Scientist: The target is a DUF2922 domain-containing protein from Bacillota: MAEKRLEMIFKNQLGTTTKITVDDVRDNITGADVQAAMELVINKNIFRTNSGELVEIESARIVATDVTEIIA

The starting nanobody, numbered sequentially along its chain, is: QVQLQESGGGLVQAGGSLRLSCAASRSIPIIVIRNWYRQPPGMQRELVATIIDSEGTNYADSVKGRFTISRDRARNTVYLQMNSLKPEDTGVYYCNAESVLPGGSEYVEYWGQGTQVTVSS

Backbone model:
Amino acid sequence: MAEKRLEMIFKNQLGTTTKITVDDVRDNITGADVQAAMELVINKNIFRTNSGELVEIESARIVATDVTEIIA
Amino acid sequence: QVQLQESGGGLVQAGGSLRLSCAASRSIPIIVIRNWYRQPPGMQRELVATIIDSEGTNYADSVKGRFTISRDRARNTVYLQMNSLKPEDTGVYYCNAESVLPGGSEYVEYWGQGTQVTVSS
């Protein structure tokens, strides 16, 4: 059984990145869903980092881990 | 559909502590922002603390250093640890979640019913 998480990667004002992870992501999540969520985070402007505010979307990915035991 | 339920309010002496909990009835597909608000008697509701997932936190100036927002993903629960309470912290505390519906075009908010916190001098 694969465990999936969404990694949202933002660009900060000074050019570094910030990653925010959302665990337990459902299989039917789409790129449009993720883009809207990241824009909400940017528009709320509630994060302060050492490199300034979150200003744009850098990338996002679904990370899934699947483990198969070979020796039981 | 999703219901938020606050608990942990009550009467406490000034200088004391309380921990509020906000449990969600089910996992929300994309939870971007979770907040605690409070409404003091006769005043407007004000933002107290915000958390995005597990790391992004922000606090009202009046509670910085005394309140801590945190989250237990496994229990779908957000907490507000309130230390060094003052009479001016008295009010109804509400939890709130802001999310995006599948399809990406709809913003939604969820609100709890509120829990009373009373700090006596």
């Amino acid at each position: 059984m694969a465990e999936k998480r969404l990694e949202m990667i933002f660009k900060n004002q000074l050019g570094t990145t910030t990653k925010i992870t959302v665990d337990d992501v459902r299989d039917n999540i789409t790129g449009a869903d993720v883009q809207a969520a990241m824009e909400l985070v940017i528009n709320k402007n509630i994060f302060r980092t050492n490199s300034g505010e979150l200003v744009e979307i850098e990338s996002a990915r679904i990370v899934a881990t699947d483990v198969t035991e070979i020796i039981a | 559909q999703v219901q938020l339920q606050e608990s942990g309010g009550g009467l406490v002496q000034a200088g004391g502590s309380l921990r509020l909990s906000c449990a969600a009835s089910r996992s929300i597909p994309i939870i971007v922002i979770r907040n605690w608000y409070r409404q003091p008697p006769g005043m407007q509701r004000e933002l107290v603390a915000t958390i995005i997932d597990s790391e992004g936190t922000n606090y009202a100036d009046s509670v910085k250093g005394r309140f801590t927002i945190s989250r237990d993903r496994a229990r779908n629960t957000v907490y507000l640890q309130m230390n060094s309470l003052k009479p001016e912290d008295t009010g109804v505390y509400y939890c709130n979640a802001e999310s995006v519906l599948p399809g990406g075009s709809e913003y939604v908010e969820y609100w709890g019913q509120g829990t009373q916190v009373t700090v006596s001098s």

Colleague: All structures and binding effects here are computed predictions, with no experimental test behind them.

Scientist: What happens when the binder swaps isoleucine 33 to glutamate and tyrosine 107 to leucine?

Colleague: Predicted binding is weaker. Originally, Ile33 in CDR1 rests against target Lys44 and Ile46, and Tyr107 in CDR3 against target Leu40. The variant cannot be placed reliably, so lost hydrophobic packing is only a possible cause.

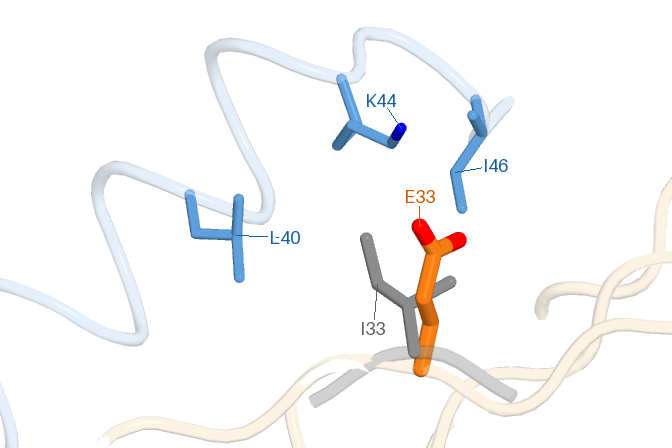
Isoleucine 33 to glutamate, overlaid on the earlier pose, with the old side chain gray, the new orange, and target Leu40, Lys44 and Ile46 blue. Each close-up shows one of several predicted models, with close polar atoms joined by dashes; only those that persist from model to model count as bonds in the text.

Scientist: How about glutamate 55 to arginine with glycine 103 to threonine?

Colleague: This also ranks worse than the start. Glu55 in CDR2 has no steady partner, while the backbone of Gly103 in CDR3 hydrogen-bonds to target Asp33. The new binding geometry is uncertain, and neither swap can be singled out.

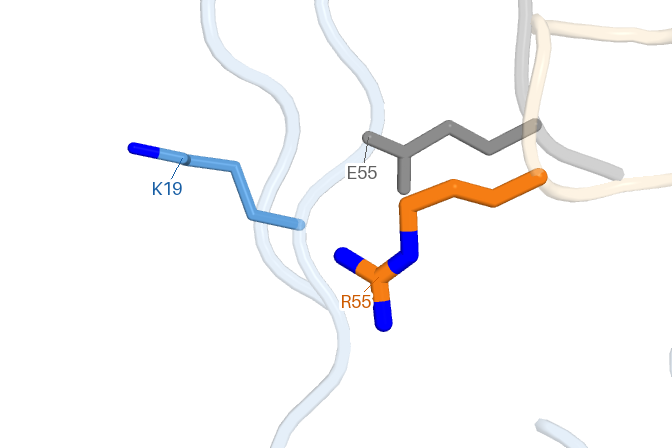
Glutamate 55 to arginine, overlaid on the earlier pose near target Lys19.

Scientist: And isoleucine 33 to phenylalanine with aspartate 53 to asparagine?

Colleague: Predicted binding is stronger, making this the running best. Phe33 keeps target Lys44 and Ile46 and adds Leu40, Val41 and Phe47, suggesting that the ring fills this mostly hydrophobic patch better. In CDR2, Asp53 lay against target Ile20, whereas Asn53 hydrogen-bonds to the backbone of target Thr21.

Elsewhere, binder Pro29 meets target Arg26 and framework Arg71 forms a salt bridge with target Asp24, though binder Val32 loses target Val41. Either swap could account for the gain.

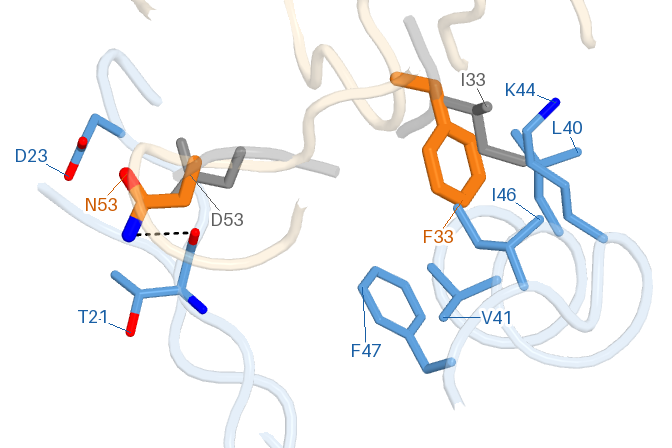
Isoleucine 33 to phenylalanine and aspartate 53 to asparagine, with target Thr21, Leu40, Val41 and Phe47.

Scientist: From there, what about isoleucine 52 to leucine and asparagine 58 to glutamate?

Colleague: The design ranks worse. In the running best's CDR2, Ile52 sits against target Ile20 and Phe47, and Asn58 against target Ile46. There is no dependable arrangement for the variant to explain the drop.

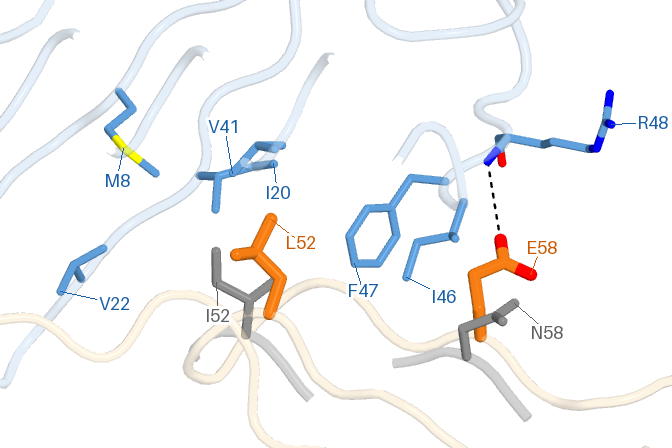
Isoleucine 52 to leucine and asparagine 58 to glutamate, with target Ile20, Ile46 and Phe47.

Scientist: What do proline 102 to methionine and glycine 103 to glutamine do?

Colleague: They weaken predicted binding. Pro102 contacts target Asn28, beside Gly103's bond to target Asp33. Proline and glycine often set a loop's shape, so CDR3 may be disturbed, but the new contacts are too uncertain to tell.

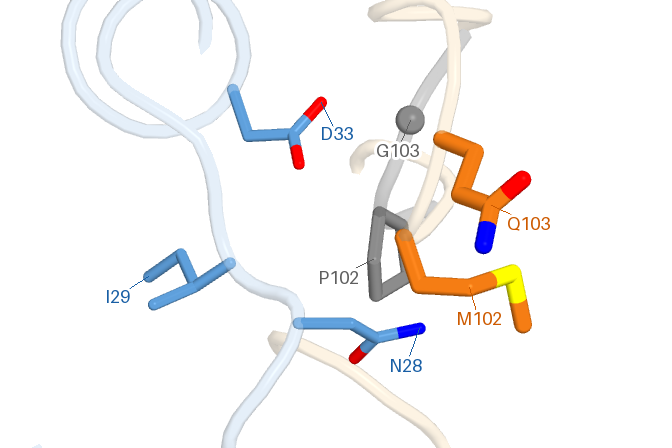
Proline 102 to methionine and glycine 103 to glutamine, with target Asn28, Ile29 and Asp33.

Scientist: And glycine 56 to asparagine alone?

Colleague: It ranks better and becomes the running best. Gly56 in CDR2 only grazes target Phe47, while Asn56 lies against both Ile20 and Phe47. This isolated swap probably helps by covering surface that glycine, lacking a side chain, leaves open.

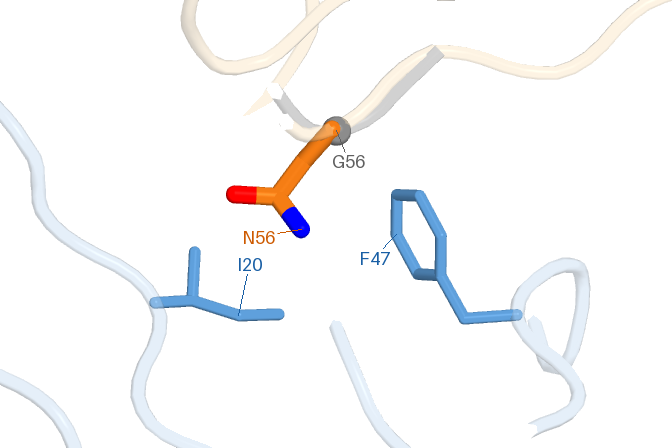
Glycine 56 to asparagine, with target Ile20 and Phe47.

Scientist: How do proline 29 to aspartate and asparagine 35 to aspartate fare?

Colleague: Predicted binding is weaker. In CDR1, Asp29 keeps proline's contact with target Arg26 and adds a salt bridge. Asp35 pairs with target Lys44, which asparagine hardly reached. However, binder Val100 loses target Asp33, and the bridges may not repay the cost of stripping water from the charges.

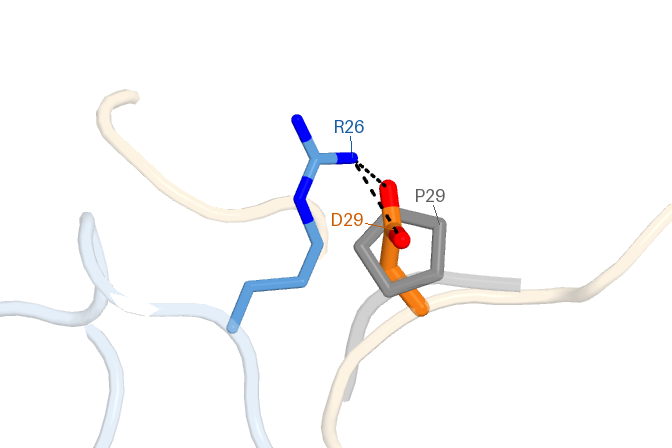
Proline 29 to aspartate, with target Arg26.

Scientist: What about isoleucine 52 to methionine and asparagine 56 to isoleucine?

Colleague: That pair ranks worse. Both positions still meet target Ile20 and Phe47, and Met52 also reaches target Val41, so the contacts don't explain the loss.

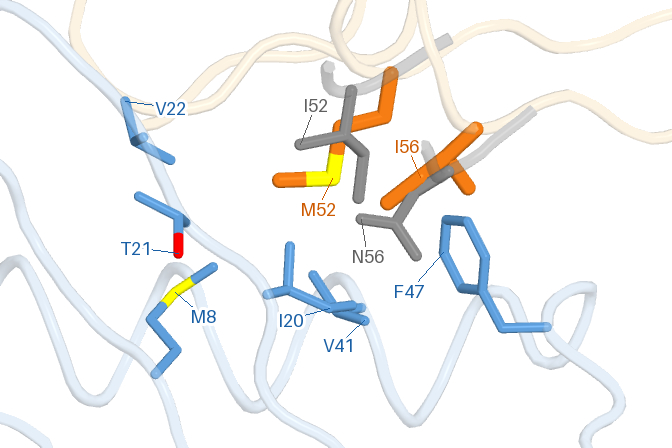
Isoleucine 52 to methionine and asparagine 56 to isoleucine, with target Ile20, Val41 and Phe47.

Scientist: And phenylalanine 33 to tyrosine with isoleucine 52 to arginine?

Colleague: Predicted binding is far weaker. Phe33 and Ile52 together cover hydrophobic target residues including Ile20, Val41 and Phe47. Burying a hydroxyl and a positive charge there could be costly, although the variant has no trustworthy placement to confirm it.

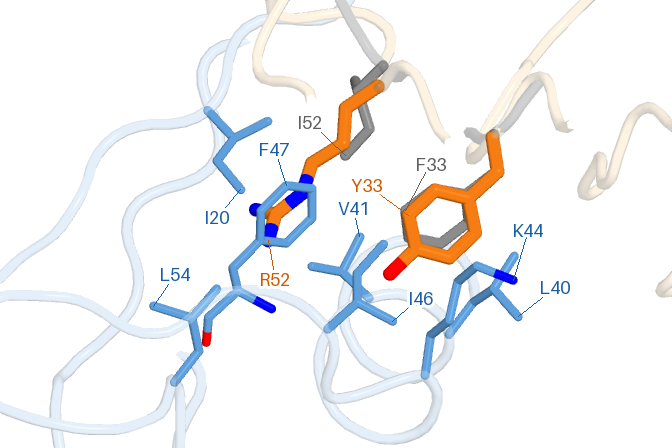
Phenylalanine 33 to tyrosine and isoleucine 52 to arginine, overlaid on the earlier pose with target Ile20, Leu40, Val41 and Phe47.

Scientist: What comes of isoleucine 31 to valine and asparagine 58 to glutamate?

Colleague: The design ranks better, and both swaps join the running best. Position 31 in CDR1 just brushes target Val22 before and after. Glu58 keeps asparagine's contact with target Ile46 and extends to Phe47. Its extra length may help, but the two swaps' effects aren't separated.

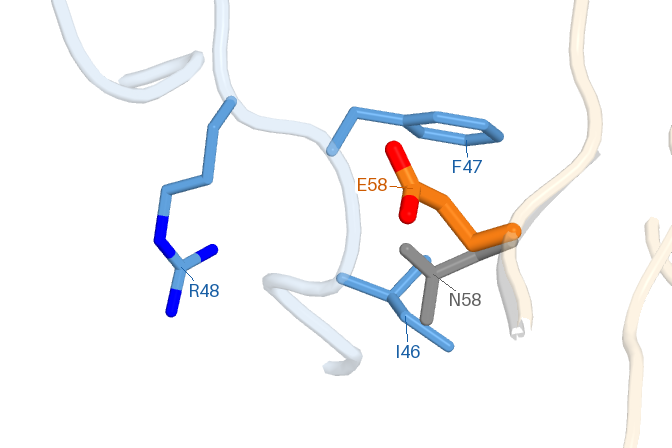
Asparagine 58 to glutamate, with target Ile46, Phe47 and Arg48.

Scientist: Then valine 32 to leucine with glutamate 58 to tyrosine?

Colleague: Together they weaken predicted binding. Leu32 in CDR1 meets Ala37 and Leu40 on the target helix, as valine does. Tyr58 retains target Ile46 but loses Phe47, which may contribute.

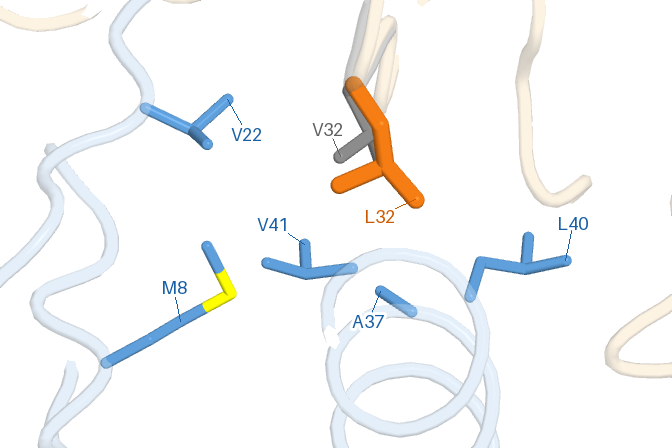
Valine 32 to leucine, with target Ala37, Leu40 and Val41.

Scientist: What does valine 32 to leucine do by itself?

Colleague: It ranks worse too. Its contacts with target Ala37 and Leu40 persist, and binder Phe33 gains target Ile46. But binder Glu58 loses Ile46, and Arg71 loses its bridge to target Asp24. The larger side chain may shift how the binder sits.

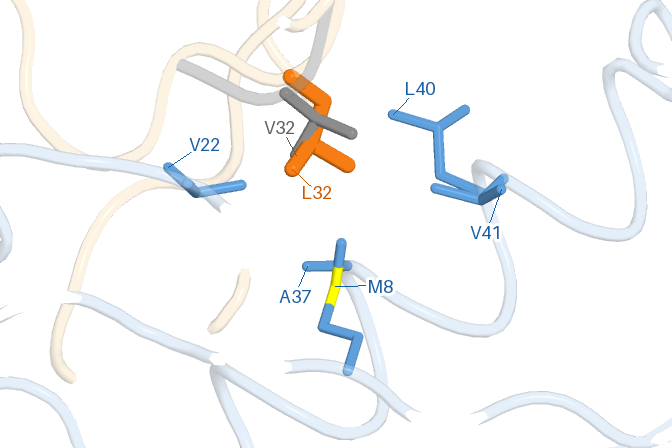
Valine 32 to leucine, with target Met8, Val22, Ala37 and Leu40.

Scientist: How about proline 29 to isoleucine and asparagine 56 to isoleucine?

Colleague: This design ranks far worse. Ile29 presses against target Arg26, which proline only skims in the running best, and Ile56 keeps asparagine's partners, target Ile20 and Phe47. Those contacts don't account for so large a drop.

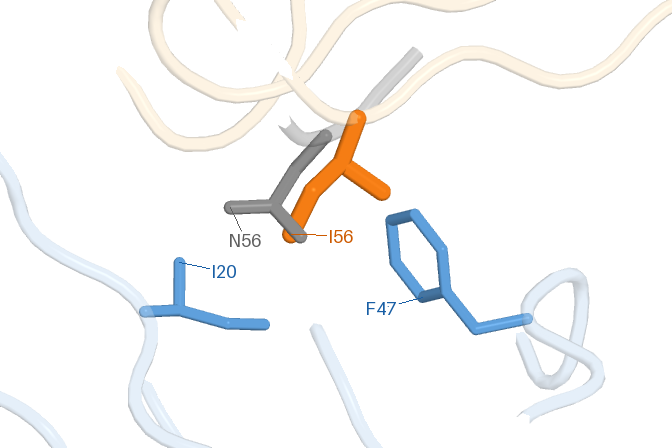
Asparagine 56 to isoleucine, with target Ile20 and Phe47.

Scientist: And threonine 50 to lysine?

Colleague: Predicted binding becomes much weaker. Thr50 in CDR2 touches target Ile46, and lysine reaches Phe47 as well. A long, positive side chain probably fits poorly on this hydrophobic surface, especially near target Lys44.

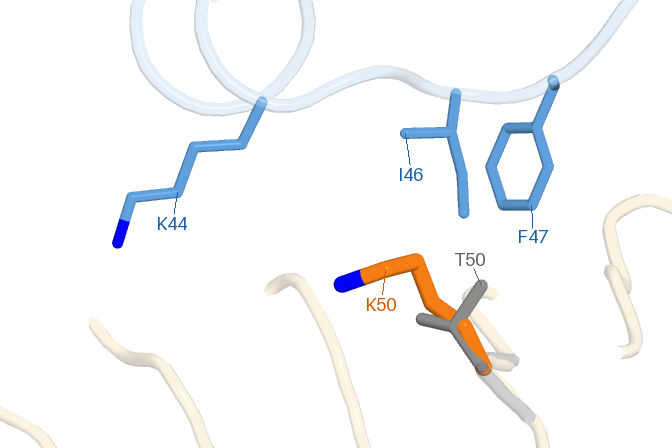
Threonine 50 to lysine, with target Lys44, Ile46 and Phe47.

Scientist: What about isoleucine 52 to leucine alone?

Colleague: It ranks worse. Both side chains contact target Ile20 and Phe47, and binder Phe33 gains target Ile46, so the contacts offer no clear cause. Since leucine and isoleucine are isomers, the site may prefer isoleucine's branching.

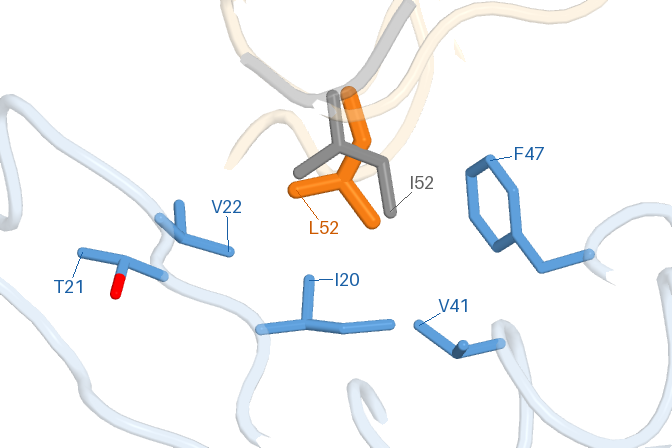
Isoleucine 52 to leucine, with target Ile20, Val41 and Phe47.

Scientist: And isoleucine 30 to leucine with glycine 104 to threonine?

Colleague: Predicted binding is stronger, giving a new running best. Leu30 in CDR1 keeps isoleucine's contact with target Ile29 and adds Asp33. Position 104 in CDR3 stays at the fringe of target Asp33, while binder Ser105 loses a hydrogen bond to target Ala32's backbone. Improved packing by Leu30 is plausible, though Thr104 could also matter.

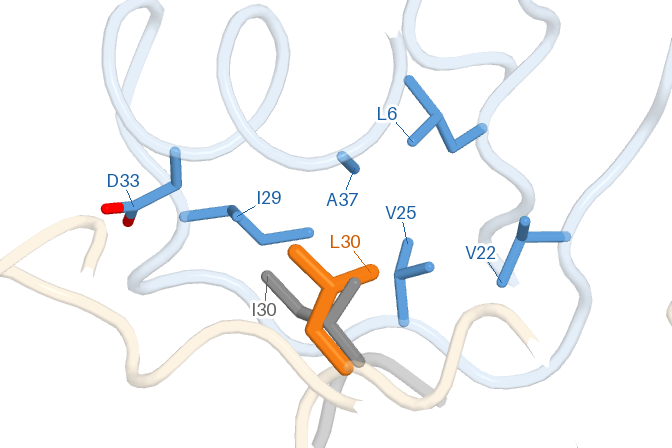
Isoleucine 30 to leucine, with target Val25, Ile29 and Asp33.

Scientist: On that background, how does valine 32 to leucine fare?

Colleague: Again it ranks worse. Leucine adds target Met8 and Val41 to valine's Ala37 and Leu40, but binder Ser105 loses its contact with target Ala32. Extra bulk here seems to cost contact elsewhere.

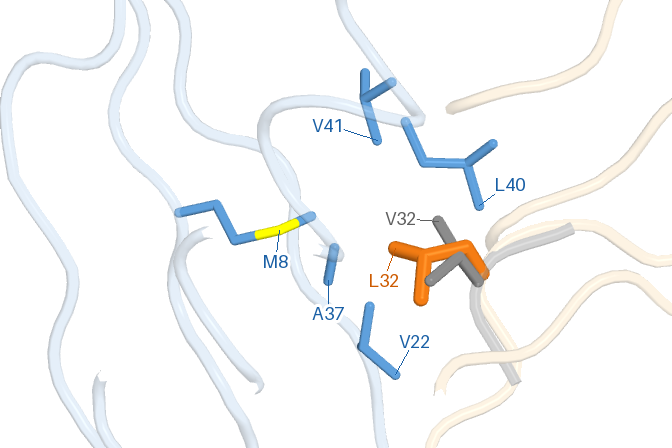
Valine 32 to leucine, with target Met8, Ala37, Leu40 and Val41.

Scientist: What about threonine 57 to isoleucine?

Colleague: Predicted binding is essentially unchanged, so the running best keeps threonine. Either side chain at this CDR2 position scarcely reaches target Phe47, which probably explains the indifference.

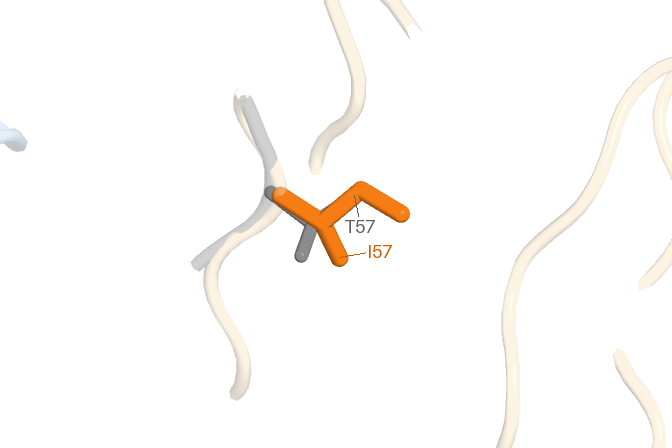
Threonine 57 to isoleucine, with no target residue close enough to draw.

Scientist: Which design is best overall?

Colleague: The one combining isoleucine 30 to leucine, isoleucine 31 to valine, isoleucine 33 to phenylalanine, aspartate 53 to asparagine, glycine 56 to asparagine, asparagine 58 to glutamate and glycine 104 to threonine. It ranks far better than the start, and its interface is predicted with confidence.

Its sequence is: QVQLQESGGGLVQAGGSLRLSCAASRSIPLVVFRNWYRQPPGMQRELVATIINSENTEYADSVKGRFTISRDRARNTVYLQMNSLKPEDTGVYYCNAESVLPGTSEYVEYWGQGTQVTVSS

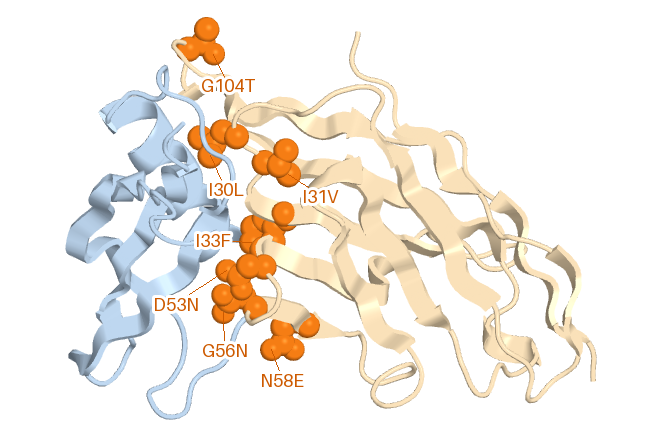
The final complex, with the target pale blue, the binder pale orange, and side chains that differ from the start as orange spheres.

Scientist: So what does this target want from a binder?

Colleague: The predictions favor a closely fitted hydrophobic center. On the binder, that means aromatic Phe33 against target Leu40, Val41, Ile46 and Phe47, compact Val32 against the target helix, Ile52 against target Ile20 and Phe47, and Leu30 against target Ile29. Binder Thr50, Asn56 and Glu58 border that center with polar side chains.

Farther out, they favor keeping the polar links: binder Asn53 to target Thr21's backbone, Ser27 to target Arg26, Arg71 and Arg73 to target Asp24, Glu98 to target Lys44, and the backbones of Gly103 and Ser105 to target Asp33. Binder Val100 and Tyr107 add hydrophobic cover along the helix.

They disfavor leucine at binder position 32 or 52 and, strongly, lysine at 50. Paired swaps also caution, less directly, against polar groups at 33, arginine at 52, isoleucine at 56, and replacing Pro29 or Gly103. Extra contacts or salt bridges alone do not ensure stronger predicted binding.